User: The target is a Pseudomonas type II toxin-antitoxin system RelE/ParE family toxin.

Target sequence: MKVRFRPEAELELTEARDWYAACAPGLGREFLRALDTCLEGVLLYPQAHPLVHGEVRRALFRQFPYSLTFRIETDGILVISCRHYRQKPISRA

Starting minibinder: SFADQVLEIMSYIFEGKYKKAEKAFKKLIKDKKKTQSPEAVKKVKAMFIIDYEGDEELQEMFRSVN

Predicted complex (target, then binder):
């Protein structure tokens, strides 16, 4: 039920938000809305998201070329990273 | 709004609708040129080029629009 973020993931999210906000008015807010939508899907069906290594799973943002990695915990999820796609045409992201 | 136009382009790319994305991007640049500085236009183009690193065809399309 709880959503927690590693400090590194918080920094990555803040940096991405600020980068988009600097690019265009309102775009940082849209990035945060995309994050909220992604998290809603994670919380609703956490085990539907594919494992990428160990117990770490990956969820894609809908419109932005970013993904979250997370782990399921006893009472919620832990967000580990928020990263830009490296090889979008080759990767499934 | 401008953010809405950006999201429209990104949505088309996400859905694989590259012709629609190109058309929408050309419109965005045209509109931006009417209301903003050349520096603002360059900034928008740079954002798309950076965001789609690894996709040479998209990057070339973004670079080619003036």
């Amino acid at each position: 039920m709880k959503v927690r973020f590693r400090p590194e993931a918080e920094l990555e999210l803040t940096e991405a938000r600020d980068w988009y906000a600097a690019c265009a008015p309102g775009l940082g807010r849209e990035f945060l809305r995309a994050l909220d939508t992604c998290l809603e899907g994670v919380l609703l069906y956490p085990q539907a998201h594919p494992l990428v290594h160990g117990e770490v799973r990956r969820a894609l943002f809908r419109q932005f070329p970013y993904s979250l990695t997370f782990r399921i915990e006893t009472d919620g999820i832990l967000v580990i990273s928020c990263r830009h796609y490296r090889q979008k045409p080759i990767s499934r992201a | 709004s401008f953010a809405d136009q950006v999201l429209e382009i990104m949505s088309y790319i996400f859905e694989g609708k590259y012709k629609k994305a190109e058309k929408a991007f050309k419109k965005l640049i045209k509109d931006k040129k009417k209301t903003q500085s050349p520096e603002a236009v360059k900034k928008v183009k740079a954002m798309f080029i950076i965001d789609y690193e690894g996709d040479e065809e998209l990057q070339e399309m973004f670079r080619s629009v003036n």

All structures and binding outcomes here are computed predictions, not measurements. What does F2Y/L7D do to the binder?

Reply: Predicted affinity is far lower than for the starting design, which remains the reference. The binder's Phe2 rests against the target's Ala24, while Leu7, also on helix 1, lies among the target's Leu27, Glu30 and Phe64. The mutant cannot be placed reliably. Aspartate probably suits this greasy patch and its acidic neighbour poorly, though Tyr2 may contribute.

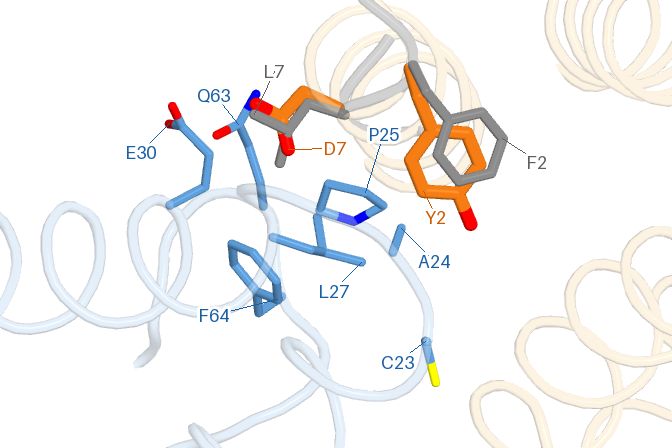
F2Y/L7D is overlaid on the reference pose, with old side chains gray, new ones orange, and target residues including Ala24, Leu27, Glu30 and Phe64 blue. Each close-up shows one of several predicted models, with close polar atoms joined by dashes; the discussion ignores those that don't recur across predictions.

User: What about M10R?

Reply: It lowers predicted affinity. The binder's Met10 lies against the target's Phe64, and with arginine the binding mode becomes uncertain. Both side chains are long and flexible, so the likely difficulty is bringing a charge onto a nonpolar surface.

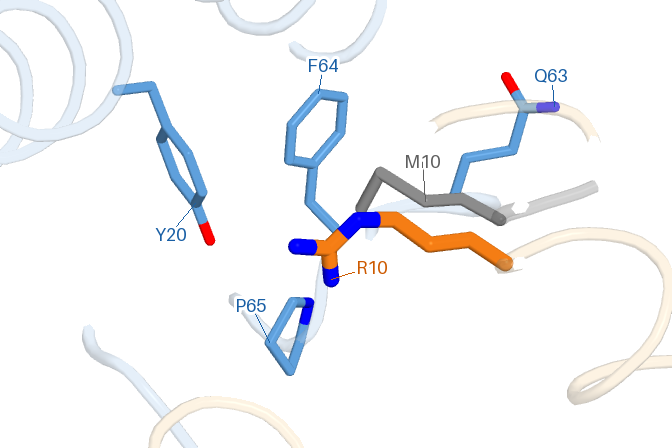
M10R is shown with the target's Tyr20, Gln63, Phe64 and Pro65.

User: How does M47G fare?

Reply: Predicted affinity falls sharply. Met47, on the binder's helix 3, covers the target's Trp19 and Cys23, whereas the mutant has no dependable placement. Glycine offers no side chain to cover them and tends to destabilize helices, and either effect could matter.

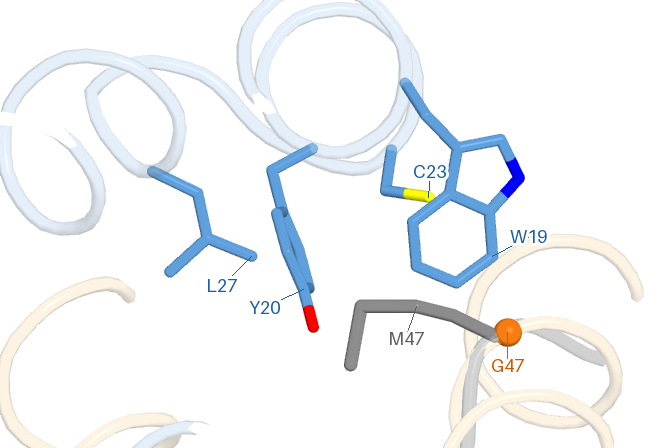
M47G is overlaid on the reference pose beside the target's Trp19 and Cys23.

User: And M47E/Y52T?

Reply: This mutant has much lower predicted affinity, and its bound arrangement is unresolved. Glutamate puts a charge where methionine meets the target's Trp19 and Cys23, which is plausibly costly. The binder's Tyr52 has no consistent target contact in the reference, but its replacement could still share the blame.

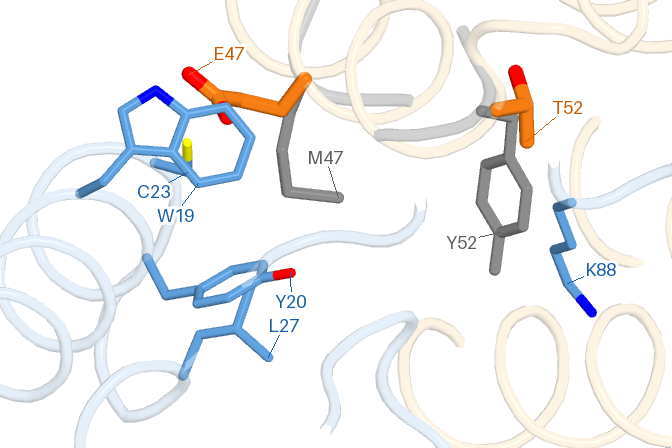
M47E/Y52T is superimposed on the reference pose with the target's Trp19, Cys23 and Lys88.

User: What happens with E53L?

Reply: Predicted affinity is about unchanged, so the reference keeps Glu53. This binder loop residue only grazes the target's Arg86, and leucine similarly brushes Arg86 and Gln87. Elsewhere, the binder's Tyr18 gains a hydrogen bond to the target's Arg86, and the binder's Tyr52 meets the target's Pro65 and Arg86, without evident net benefit.

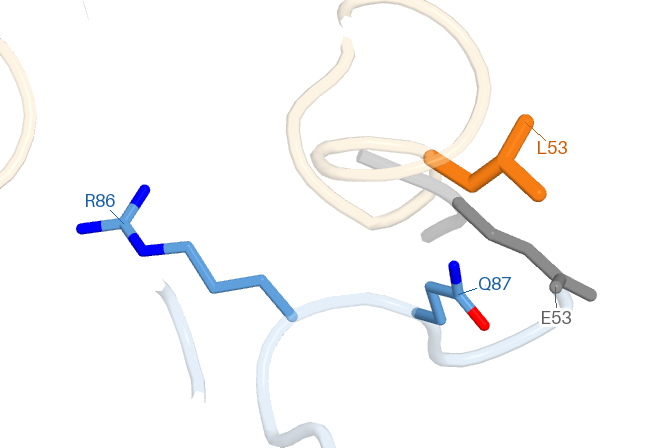
E53L appears beside the target's Arg86 and Gln87.

User: What does L7E do?

Reply: It gives far lower predicted affinity. Leucine's fit against the target's Leu27, Glu30 and Phe64 gives way to an uncertain pose. This single mutation shows that binder position 7 is sensitive in its own right, probably because an acid both sacrifices hydrophobic contact and repels the target's Glu30.

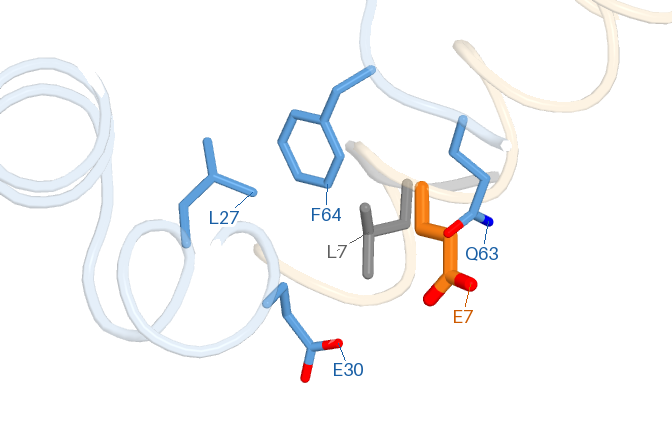
L7E is laid over the reference pose near the target's Leu27, Glu30 and Phe64.

User: How about M10H/E53W?

Reply: Predicted affinity is much lower, with no trustworthy pose. Histidine is more polar and less flexible than the methionine that meets the target's Phe64, while tryptophan adds bulk near the target's Arg86. Since binder position 53 tolerates leucine, His10 is the likelier cause, though the pair cannot establish that.

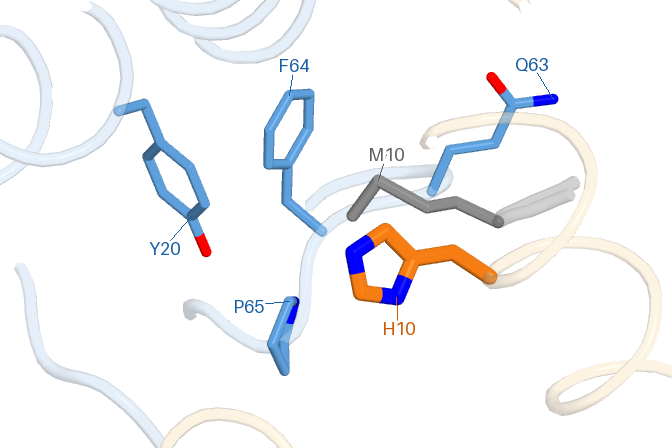
M10H is drawn with the target's Tyr20, Gln63, Phe64 and Pro65.

User: What comes of A3V/M10L?

Reply: Predicted affinity is higher, and this mutant becomes the reference. The binder's Ala3 only skims the target's Pro25, Gly26 and Leu27, whereas the larger valine rests on Glu30. Leucine at binder position 10 keeps the contact with the target's Phe64 and adds Gln63. The binder's Leu7 backbone also gains a hydrogen bond to that glutamine, and its Tyr52 meets the target's Pro65. A snugger helix 1 may explain the gain, but neither mutation can be credited alone.

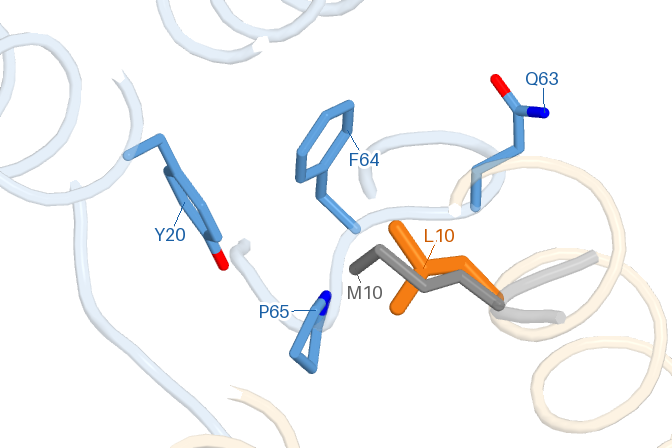
M10L is shown beside the target's Tyr20, Gln63, Phe64 and Pro65.

User: And L7D/S11E on that reference?

Reply: Predicted affinity drops steeply. In the reference, the binder's Leu7 contacts the target's Glu30, Gln63 and Phe64, and the binder's Ser11 hydrogen-bonds to that same Gln63. The mutant has no clear binding mode. This fits the other acidic replacements at position 7, although Glu11 may add its own penalty.

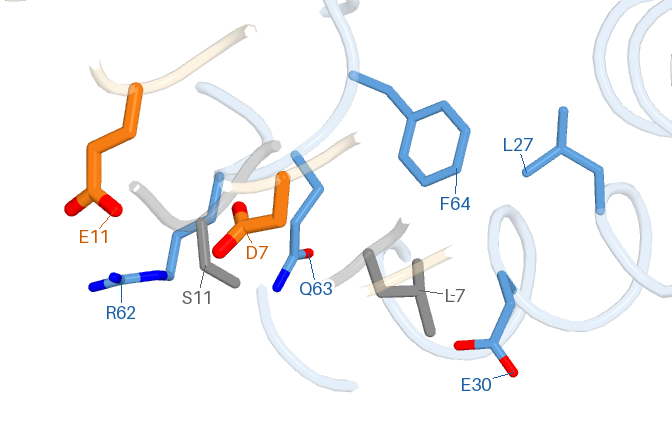
L7D/S11E appears with the target's Leu27, Glu30, Arg62, Gln63 and Phe64.

User: What is the result of E15D/D51W?

Reply: Far lower predicted affinity, and no reliable placement. Asp51, on the binder's helix 3, nestles among the target's Trp19, Tyr20 and Pro65 and hydrogen-bonds to Tyr20 and His84. Tryptophan is probably too large for that site. The binder's Glu15 only brushes the target's Arg62, so shortening it seems less important, but that effect is not isolated.

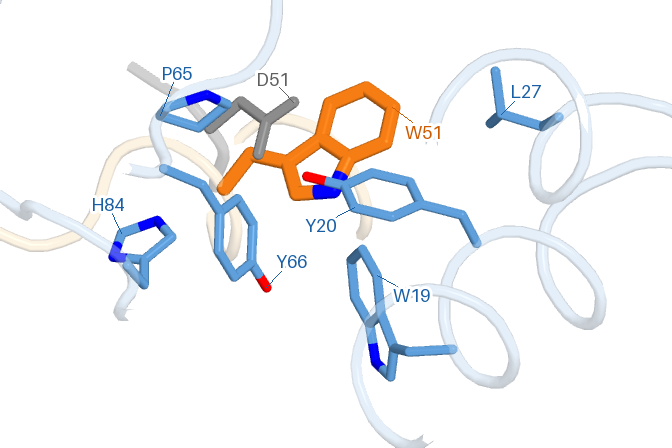
D51W is drawn among target residues including Trp19, Tyr20, Pro65 and His84.

User: What about D51N?

Reply: Predicted affinity rises, so Asn51 joins Val3 and Leu10 in the reference. Asparagine retains the contacts with the target's Trp19, Tyr20 and Pro65, the hydrogen bond to Tyr20 and the bond from its own backbone to His84, though the side-chain bond to His84 goes. The binder's Phe14 gains contact with the target's Gln63, while the binder's Lys43 loses its bond to the target's Ala22 backbone. A neutral amide plausibly costs less to shield from water than a similarly shaped carboxylate.

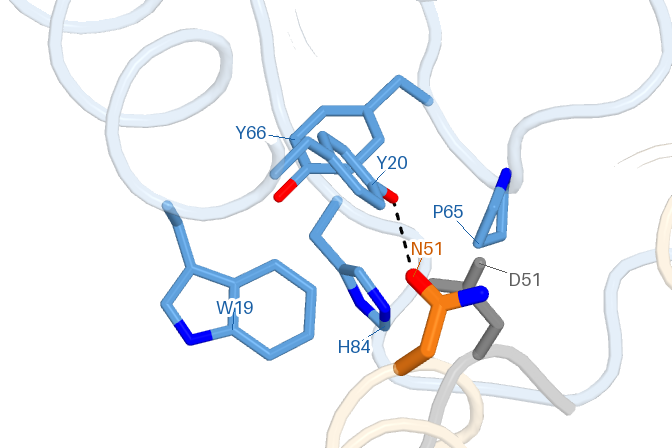
D51N is shown with the target's Trp19, Tyr20, Pro65 and His84.

User: How does D55Q/E57M do?

Reply: Its predicted affinity is much lower. The binder's Asp55, in a loop, and Glu57, on helix 4, both form salt bridges with the target's Arg92 in the reference. Glutamine merely grazes the target's Arg86, and methionine finds no lasting partner. The binder's Tyr18 also loses contact with Arg92, although its Val3 reaches the target's Gly26. Losing the charge pairing is the likely cost, with each acid's share unknown.

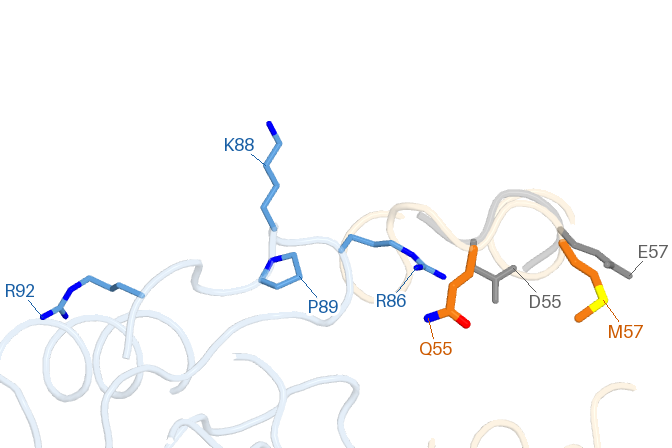
D55Q/E57M appears alongside the target's Arg86, Lys88, Pro89 and Arg92.

User: And Y52S?

Reply: Predicted affinity comes out far lower. The binder's Tyr52 leans on the target's Pro65 in this reference, and the serine mutant cannot be positioned with confidence. Aromatic rings stack well against proline, which serine cannot imitate. The ring might also support the binder's own fold, though the interface contacts cannot show that.

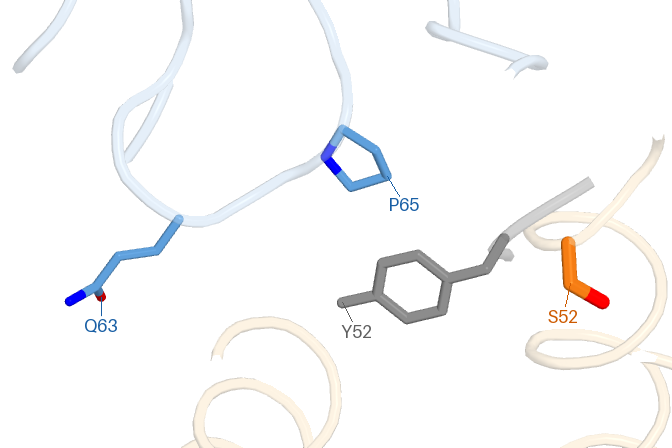
Y52S is drawn near the target's Gln63 and Pro65.

User: What does L10M do?

Reply: It raises predicted affinity, and the reference now carries Met10 with Val3 and Asn51. Methionine keeps the contact with the target's Phe64 but gives up Gln63, while the binder's Leu7 regains the target's Leu27. Its flexibility may let helix 1 settle better. This hints that Val3 drives the gain from A3V/M10L, although position 51 also differs between the comparisons.

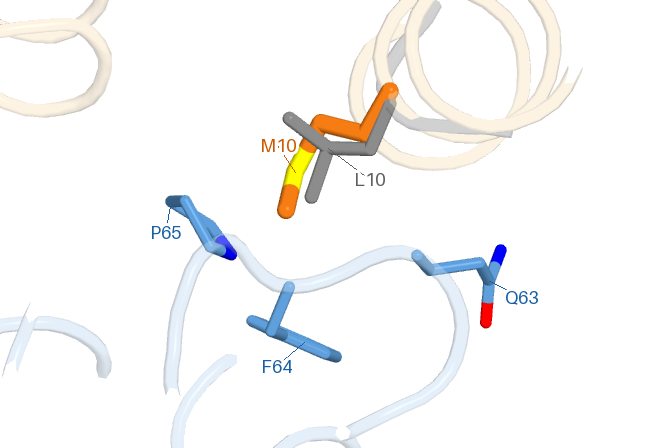
L10M is shown with the target's Gln63, Phe64 and Pro65.

User: How about F14N/D55Y?

Reply: Predicted affinity is lower. The binder's Phe14 lies against the target's Arg62 and Gln63, whereas asparagine hydrogen-bonds to the Arg62 backbone. Tyrosine at binder position 55 trades the salt bridge with the target's Arg92 for contact with Arg86 and Gln87. The binder's Tyr18 and Glu57 no longer nestle against Arg92, and its Leu7 leaves the target's Leu27. The new interactions apparently fail to repay these losses.

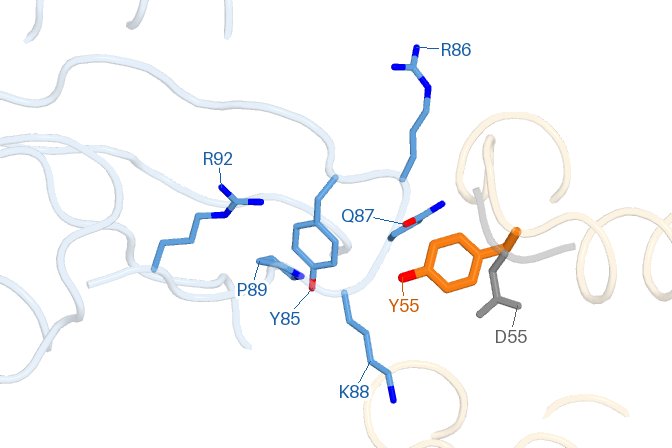
D55Y appears with target residues including Arg86, Gln87 and Arg92.

User: What happens with L7F/E53F?

Reply: There is a large fall in predicted affinity. The binder's Phe7 touches the target's Glu30, Gln63 and Phe64, but lacks leucine's contact with Leu27 and its backbone bond to Gln63. The binder's Glu53 forms a salt bridge with the target's Arg86 in this reference, while phenylalanine only skims His84, Arg86 and Gln87. The binder's Val6 and Glu57 also lose the target's Leu27 and Arg92, respectively. A poorly fitting ring and lost charge pairs could both contribute.

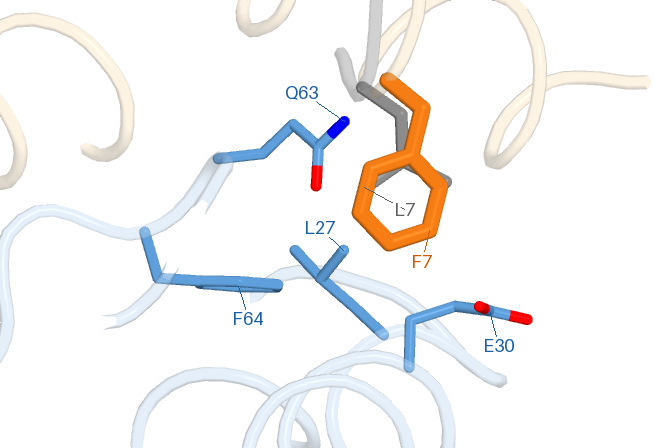
L7F is drawn beside the target's Leu27, Glu30, Gln63 and Phe64.

User: And N51D?

Reply: Predicted affinity is far lower, so Asn51 stays. Aspartate makes the same contacts with the target's Trp19, Tyr20, Pro65 and His84. The binder's Met10 even gains the target's Gln63, and the binder's Lys43 recovers its bond to the target's Ala22 backbone. The contacts do not explain the loss, but a penalty for burying charge would fit both directions of this swap.

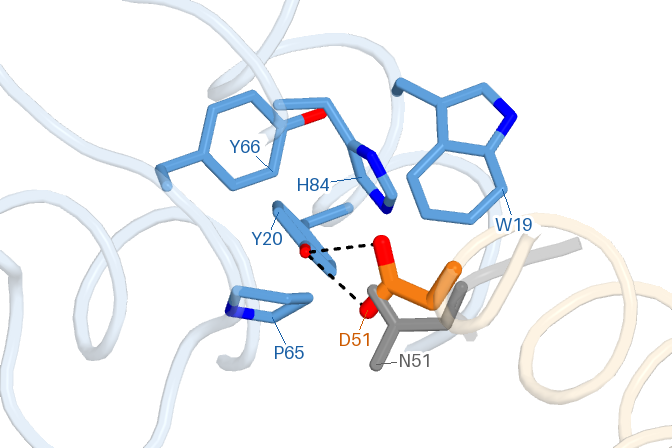
N51D is shown among the target's Trp19, Tyr20, Pro65 and His84.

User: Which design is best overall?

Reply: The A3V/D51N mutant, which has far higher predicted affinity than the start and a confidently modelled interface.

Its sequence: SFVDQVLEIMSYIFEGKYKKAEKAFKKLIKDKKKTQSPEAVKKVKAMFIINYEGDEELQEMFRSVN

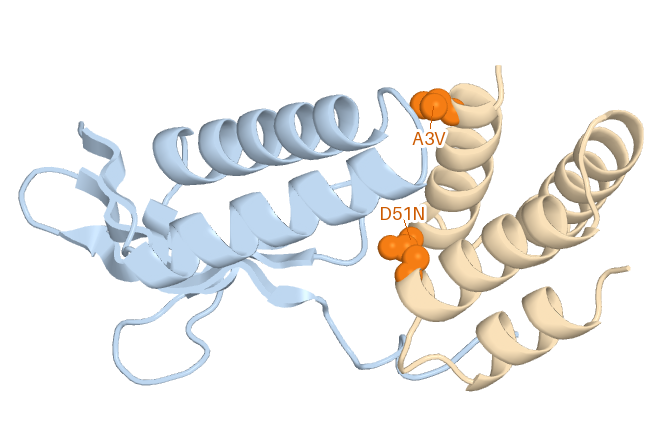
The whole complex shows the target in pale blue and the binder in pale orange, with the A3V/D51N side chains as orange spheres.

User: What does this target want from a binder?

Reply: The predictions favor a largely nonpolar face on helix 1. The binder's Val6, Leu7 and Met10 cover the target's Leu27 and Phe64, flanked by the binder's Phe2 on the target's Ala24 and the binder's Phe14 on the target's Arg62 and Gln63. Valine at binder position 3 may help, although it has no steady contact in the final complex.

On helix 3, they favor Met47 and Ile50 against the target's Trp19, tyrosine at position 52, and a compact, neutral Asn51 that hydrogen-bonds to the target's Tyr20 and His84. Acids fit just beyond that helix, where the binder's Asp55 and Glu57 pair with the target's Arg92. The binder's Gly54 forms a backbone-to-backbone bond with the target's Lys88, and the binder's Glu53 pairs with the target's Arg86, though leucine is tolerated there in the starting design.

The predictions disfavor acids at binder positions 7 and 51, arginine at 10, glycine at 47, serine at 52, and removing the acids at 55 and 57 together. Large rings at 7 or 51 and an acid at 47 also look unfavorable, though that evidence comes only from paired mutations.